The target was adenosylcobinamide kinase from Mogibacterium.

Target sequence: MMVLVTGGSGSGKSAFAEERALSFGNPNAYYAATMEVMDGESLRRVERHRQMREGKGWITLEQPRDIEDITGRIWSYDSVVLVECLTNLVANEMYREDEECENLKECIGKITGEIAAVADSVENLVVVTGDVFDDGVSAAPALRNYLQVLGNVNRELAAMADEVVEVVVGIPVYLKGDSARENSICF

Starting minibinder sequence: SLRERFREVLRKLYEKLEKALKREGVEDEERRELIYEELRSRVERYMEYLRRYGFDEEAADVFLAFFR

The two are predicted to dock like this:
Amino acid sequence: MMVLVTGGSGSGKSAFAEERALSFGNPNAYYAATMEVMDGESLRRVERHRQMREGKGWITLEQPRDIEDITGRIWSYDSVVLVECLTNLVANEMYREDEECENLKECIGKITGEIAAVADSVENLVVVTGDVFDDGVSAAPALRNYLQVLGNVNRELAAMADEVVEVVVGIPVYLKGDSARENSICF
Amino acid sequence: SLRERFREVLRKLYEKLEKALKREGVEDEERRELIYEELRSRVERYMEYLRRYGFDEEAADVFLAFFR
Repeated sequence: MMVLVTGGSGSGKSAFAEERALSFGNPNAYYAATMEVMDGESLRRVERHRQMREGKGWITLEQPRDIEDITGRIWSYDSVVLVECLTNLVANEMYREDEECENLKECIGKITGEIAAVADSVENLVVVTGDVFDDGVSAAPALRNYLQVLGNVNRELAAMADEVVEVVVGIPVYLKGDSARENSICF
Repeated sequence: SLRERFREVLRKLYEKLEKALKREGVEDEERRELIYEELRSRVERYMEYLRRYGFDEEAADVFLAFFR
């Protein structure tokens, strides 16, 4: 199963996504961390979060780009993968070696194709993304390209996902998927 | 128009949010109003981004894909 989780900063989307991923009950749970560590302060923050996740039974895979490569570090189909997050992954793929990608279509296709490959390699995949509703966005032209790539990747992933959930102030709102749970009490 | 598209998106989101609130047992009117306001505020910021950066209707369809 593939689940796409979206929401604003501070919405509770990460907590929901972690709970959703663990609820599958797979014996192997992988956390694919896409944050790129650029300095010592960022390294300390990443390590603290890694230790907390290990206490919850997560195996952390640090993968800022080329997300398909994690499949070489996953030994069983009886696994769940949580990718956190697509917003960092898109940025890392678009701005490789401090240069913006020249072909947005190729970048979109690479990211969506690699996520599809991960989805095929494990029983369950949960992907945390940000929608283009995100707060505090500046007006720079380079940001426009980023939002277009993110929006197109979100569209492609939403089409392939079994469930799409937007978390609003801690409330999971199913945009696609099992609304039958909401109606299961009818006799 | 772009404004009409956002009204339709918001209407659909309100229907889905109401279902989610009932499932979660959220009955307190003040809490319900806060959650509805947060969703409306996010959609309005989206409309402002599209207007500010001059995205056309094709780009708007990409950004609204979650809600279709």

All structures and effects described here came from computation, not from experiment.

## Step 1: L21G, R23V, A65S

In the starting binder, Leu21 lay against target Ile171 and Ala65 against target Arg155. Binder Arg23 hydrogen-bonded to the target's Pro172 backbone, touched Tyr174 and formed a salt bridge with Glu182. Per the model, binding after these mutations moved sharply downward relative to the start, which remained the parent sequence. No reliable pose emerged. Glycine may have removed a hydrophobic contact and loosened helix 1, while valine could not supply arginine's polar bonds.

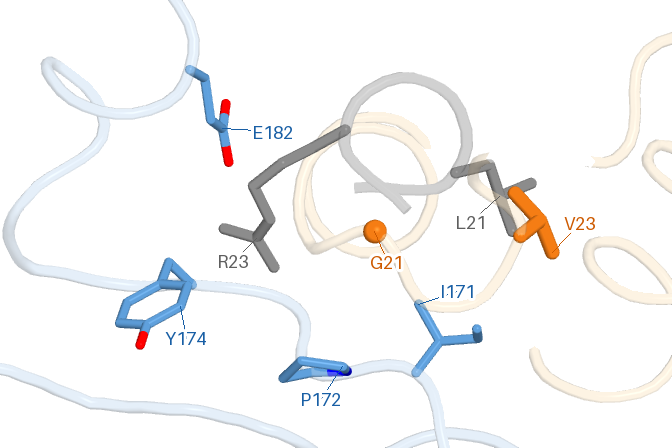
R23V and L21G laid onto the parent pose near target Ile171, Pro172, Tyr174 and Glu182, with old side chains gray, new ones orange and target residues blue. Dashes in these pictures mark polar contacts in a single prediction; the discussion ignores those that don't recur across predictions.

## Step 2: E24Q, R42Q, Y46L

Binder Glu24 touched target Ile171 and Pro172, Arg42 formed salt bridges with target Asp131 and Glu166, and Tyr46 rested on target Phe133. Against the parent sequence, this variant likely lost on predicted binding, by a wide margin. It could not be placed with confidence. Removing a positive charge beside acidic target residues was a plausible cause, though the other mutations may have contributed.

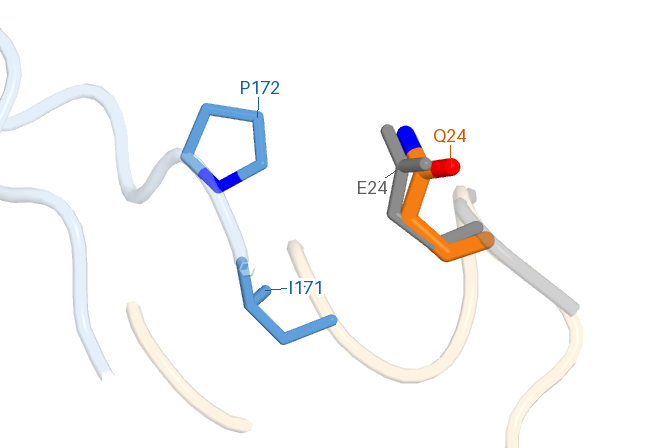
E24Q laid onto the parent pose beside target Ile171 and Pro172.

## Step 3: E24V, L39I, Y46V

Binder Leu39 contacted target Val168, while Glu24 and Tyr46 met the target at Ile171, Pro172 and Phe133. The mutated form was predicted to perform far worse against the target than the parent sequence, and its pose was uncertain. All the new side chains were beta-branched, a shape that helices tolerate less well, and valine probably covered less of target Phe133 than tyrosine had.

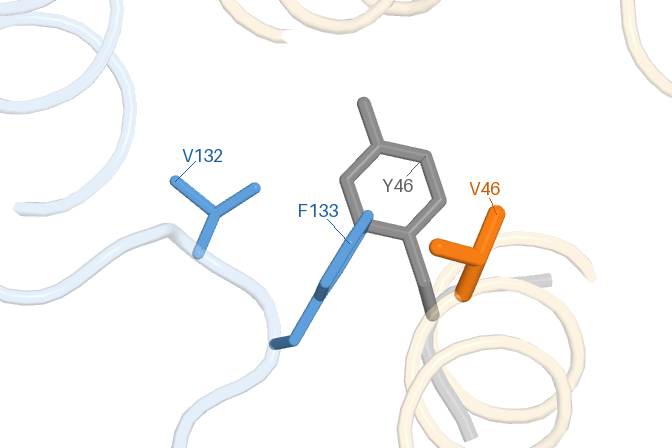
Y46V laid onto the parent pose beside target Val132 and Phe133.

## Step 4: K19N, R23Q, L39F

Binder Lys19 had no lasting target contact, Arg23 engaged target Pro172, Tyr174 and Glu182, and Leu39 touched target Val168. Relative to the parent sequence, the mutations seemed in the model to disfavor complex formation. Asn19 likewise found no partner, and Phe39 kept the Val168 contact. Gln23 traded arginine's interactions for a hydrogen bond to target Ser179, probably a poor exchange. Binder Phe66 also lost touch with target Leu4.

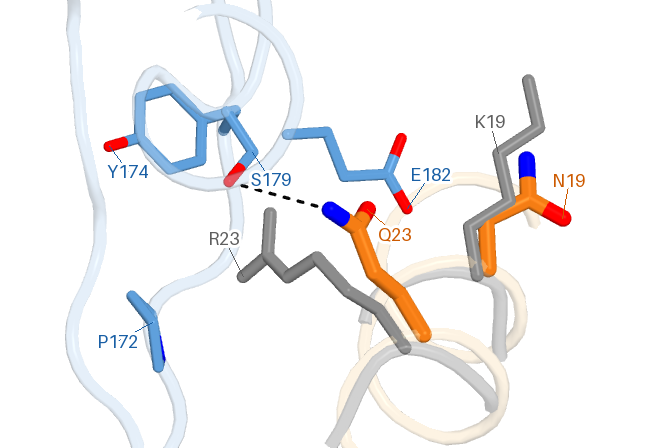
R23Q and K19N with target Pro172, Tyr174, Ser179 and Glu182.

## Step 5: V26A, Y46L, F66W

Val26, in a binder loop, grazed target Ile171, and Tyr46 lay on target Phe133. Phe66, on helix 3, sat among target Leu4, Thr6, Asn154, Ala158 and Val164. The variant was built from the parent sequence and was predicted to be much the weaker binder. It gave no dependable pose. Tryptophan may have been too large for that enclosed site, and the ring at position 46 was missing too.

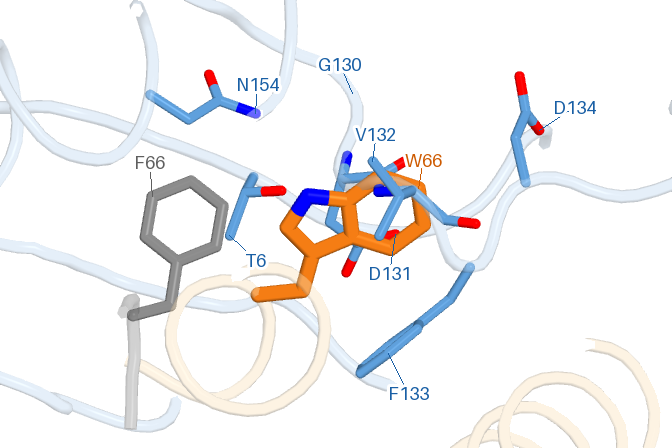
F66W laid onto the parent pose near target Thr6, Asp131, Phe133 and Asn154.

## Step 6: K16W, Y53Q, F63A

Binder Lys16 touched target Leu175, the backbone of Tyr53 hydrogen-bonded to target Arg144, and Phe63 met target Leu147. Per the model, binding after these mutations fell far below that of the parent sequence. With no trustworthy pose, the cause was unclear. Alanine may have left a gap beside target Leu147, or tryptophan may have crowded Leu175.

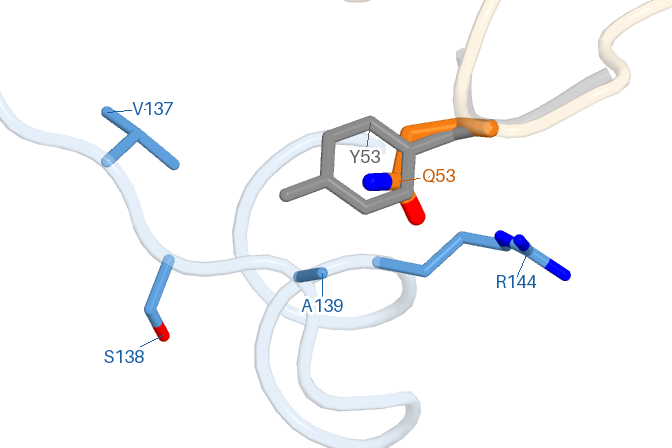
Y53Q laid onto the parent pose near target Val137, Ser138, Ala139 and Arg144.

## Step 7: K16L, A59M, F66I

Binder Lys16 lay against target Leu175, Ala59 had no stable partner, and Phe66 occupied the site around target Thr6 and Val164. Against the parent sequence, this combination likely won on predicted binding, by a large margin, and it became the new parent sequence.

Leu16 kept the Leu175 contact without carrying a charge, Met59 reached target Gln148, and Ile66 retained Thr6 and Val164. Binder Tyr53, Val62 and Phe63 gained contacts with target Leu147, Arg155 and Phe133, respectively. A smaller residue at 66 may have let helix 3 settle more closely, but no mutation could be credited alone.

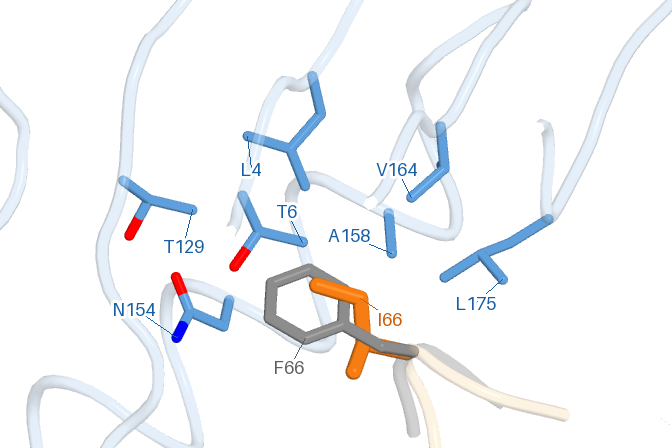
F66I among target Leu4, Thr6, Asn154, Ala158 and Val164.

## Step 8: R23H, R42F, Y46I

Binder Arg23 now only brushed the target. Arg42 formed salt bridges with target Asp131, Asp134 and Glu166, while Tyr46 hydrogen-bonded to Asp131 and lay on Phe133. Against the target, the mutated form performed far worse in the model than the parent sequence.

The pose shifted, His23 made no lasting contact, and binder Phe63 left target Val132. Ile46 kept Phe133 but had no hydrogen bond to offer. Phe42 sat against Asp131 and Glu166, probably covering their charges without balancing them.

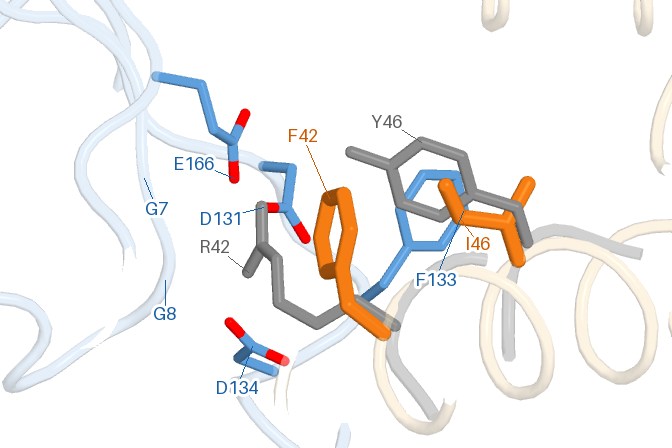
R42F and Y46I with target Asp131, Phe133, Asp134 and Glu166.

## Step 9: L17M, R23Q, F63W

Binder Leu17 made glancing contact with target Ile171 and Val173, as Arg23 did with target Tyr174, Ser179 and Asn183. Phe63 lay against target Val132, Phe133, Leu147 and Gly151. Relative to the parent sequence, the mutations were predicted to disfavor complex formation.

Met17 nestled against target Val168, Ile171 and Val173, and Gln23 skimmed Ser179. Trp63 exchanged target Phe133 for Leu150 and hydrogen-bonded to the Leu147 backbone, while binder Tyr46 lost its hydrogen bond to target Asp131. These mixed changes did not clearly explain the result.

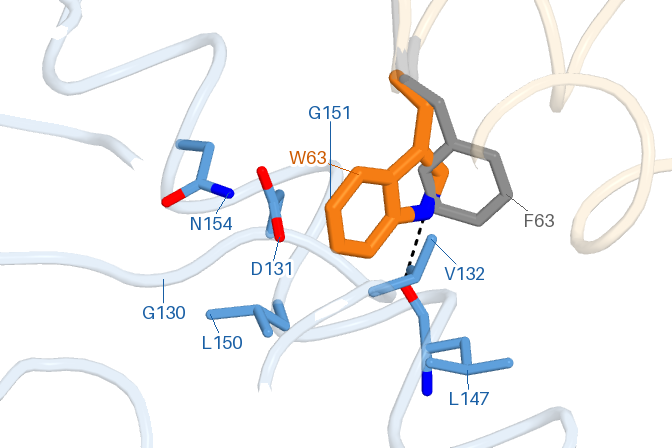
F63W with target Val132, Leu147, Leu150 and Gly151.

## Step 10: L34Y, Y49A, Y53H

On binder helix 2, Leu34 had no persistent contact and Tyr49 touched target Phe133. Tyr53 hydrogen-bonded to the backbone of target Ser138 and Ala139, and also engaged Arg144 and Leu147. Built from the parent sequence, the variant was the stronger predicted binder and replaced it.

Tyr34 reached target Val169, Ala49 still touched Phe133, and His53 kept Leu147 and its own backbone's bond to Arg144. Binder Glu38 lost target Val168, and Tyr46 lost its hydrogen bond to target Asp131. Added hydrophobic contact at 34, or less crowding at 49 and 53, may have outweighed the losses.

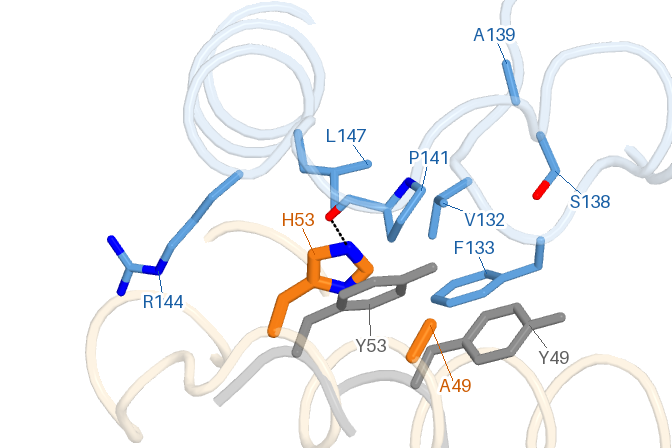
Y53H and Y49A with target Phe133, Ser138, Ala139, Arg144 and Leu147.

## Step 11: M47V, R52L, F63I

Binder Met47 and Arg52 had no consistent target partners, and Phe63 touched target Leu147 and Gly151. Per the model, binding after these mutations moved upward relative to the parent sequence, and all were carried forward.

Val47 stayed out of contact, Leu52 met target Ala139, and Ile63 kept Leu147. Binder Ile35 moved from target Ile171 to Val168, Leu39 reached target Glu166, and Arg42 gained a hydrogen bond to target Thr6. Binder Glu24 and His53 lost target Pro172 and Leu147, respectively. The new nonpolar contact and reduced bulk at 63 may have seated helix 2 better.

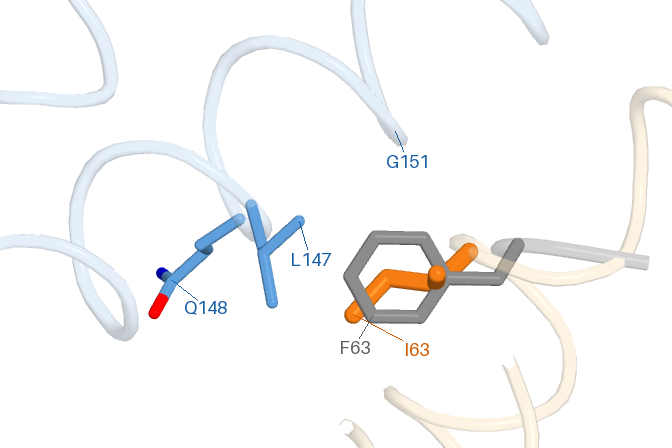
F63I with target Leu147, Gln148 and Gly151.

## Step 12: Y34V, A49M, L52R

Binder Tyr34 rested on target Val169, Ala49 on target Phe133 and Val137, and Leu52 on target Ala139. Against the parent sequence, this set likely lost heavily on computed binding. Val34 and Arg52 held no lasting contacts, and Met49 kept only Phe133. Despite some gains elsewhere, binder Leu39 and Arg42 lost their packing against target Glu166, and Arg42 its bond to target Thr6. This suggested that nonpolar contacts near the ends of helix 2 helped hold its middle in place.

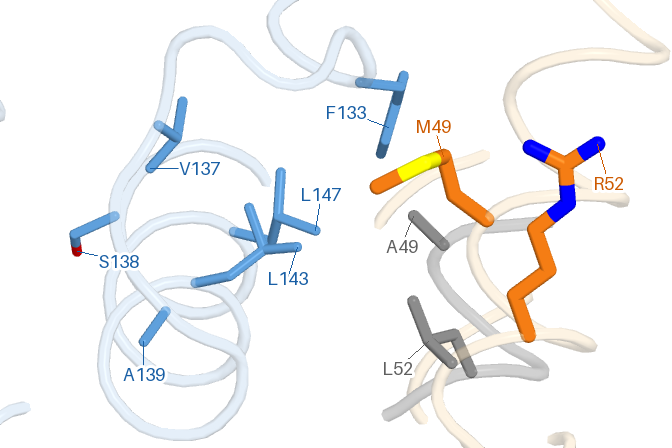
A49M and L52R with target Phe133, Val137 and Ala139.

## Step 13: F55S, V62Q, A65W

Phe55, in a binder loop, lay against target Arg144 and Leu147. Val62 touched target Asn152 and Arg155, and Ala65 also met Arg155. The mutated form was predicted to perform far worse against the target than the parent sequence.

Ser55 only grazed Arg144, and Gln62 contacted target Gln148 and Asn152. Trp65 met target Thr6, Asn154 and Arg155 and hydrogen-bonded to Asp131. Binder His53 lost its packing against Arg144, and Ile63 left Leu147. Uncovering the target around Leu147 probably cost more than the new contacts returned.

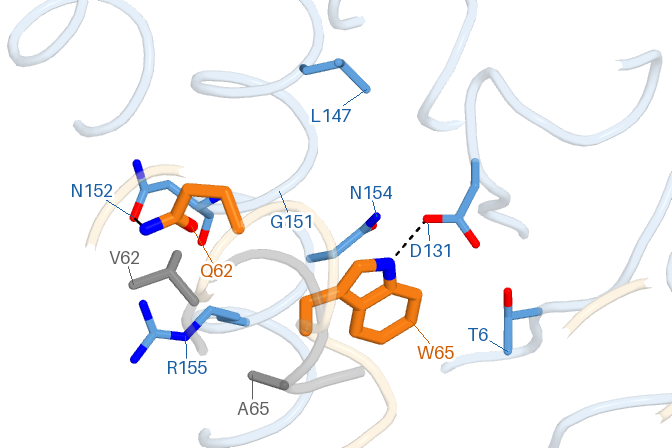
A65W and V62Q with target Thr6, Asp131, Asn152, Asn154 and Arg155.

## Step 14: L13A, A49Q, L52F

Binder Leu13 touched target Leu175, while Ala49 and Leu52 faced target Phe133, Val137 and Ala139. Relative to the parent sequence, the mutations seemed in the model to strongly disfavor complex formation. No convincing pose was found. Alanine may have fallen short of Leu175, and the larger residues at 49 and 52 may have fitted poorly against the target.

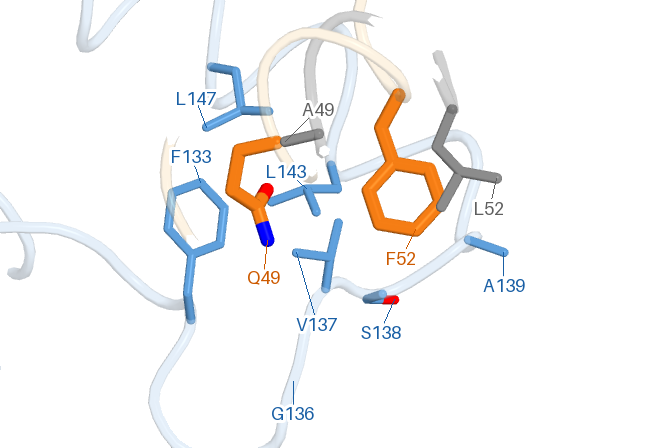
A49Q and L52F laid onto the parent pose near target Phe133, Val137 and Ala139.

## Step 15: L17K, R23E, E24M

Binder Leu17 contacted target Val173, and Glu24 target Ile171. Arg23 hydrogen-bonded to the target's Pro172 backbone and formed a salt bridge with Asp178. The variant was built from the parent sequence and was computed to be by far the weaker binder. Its placement was unresolved. Lysine probably brought charge to a hydrophobic strand, and Glu23 may have been repelled by target Asp178.

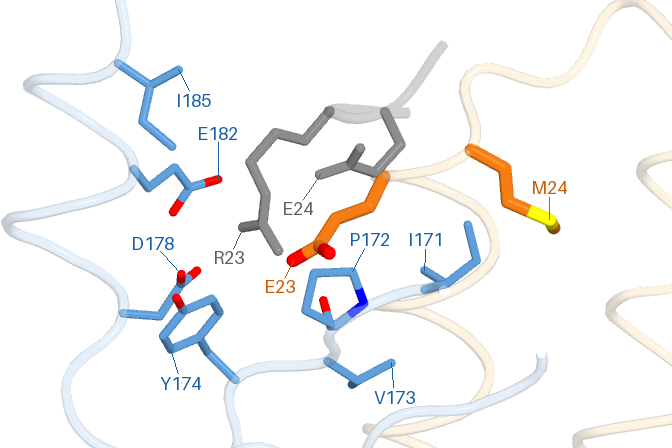
R23E and E24M laid onto the parent pose near target Ile171, Pro172, Val173 and Asp178.

## The final design and what the target favored

The best design came from step 11 and was predicted to bind far better than the start. It carried K16L, L34Y, M47V, Y49A, R52L, Y53H, A59M, F63I and F66I.

Final sequence: SLRERFREVLRKLYELLEKALKREGVEDEERREYIYEELRSRVERYVEALRLHGFDEEMADVILAIFR

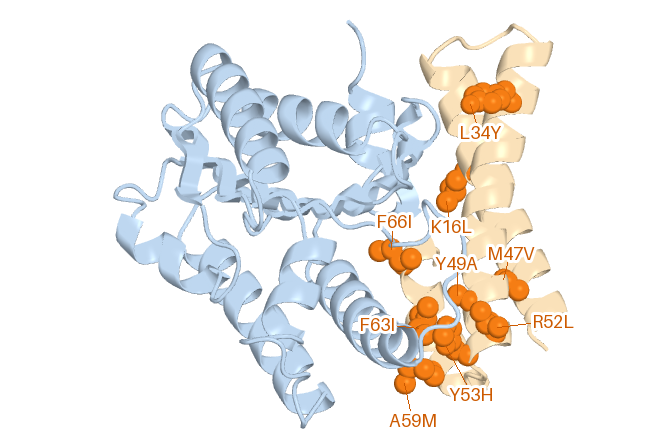
The final complex, with the target pale blue, the binder pale orange and side chains that differ from the start as orange spheres.

Mutations always came in groups, so preferences at single positions were inferences. The predictions favored a largely hydrophobic binder face. On helix 1, leucines at 13, 16, 17 and 21, with Ala20, covered target Ile171, Val173 and Leu175. On helix 2, Tyr34, Ile35 and Leu39 covered target Val168 and Val169, while aromatic Tyr46, small Ala49 and Leu52 met target Phe133, Val137 and Ala139. Binder His53 and Phe55 lay against target Arg144. Helix 3 did best with aliphatic side chains at 59, 62, 63, 65 and 66, facing target Thr6 and the target helix from Leu147 to Arg155.

Positive charge was favored where the target was acidic, with binder Arg42 beside target Asp131 and Glu166, and binder Arg23 beside target Asp178. Every variant that replaced binder Arg23, Glu24, Arg42 or Tyr46 fared worse. The predictions also went against variants with tryptophan at 16, 63, 65 or 66, methionine or glutamine at 49, lysine at 17, or very small residues in place of the hydrophobic ones at 13, 21, 55 and 63.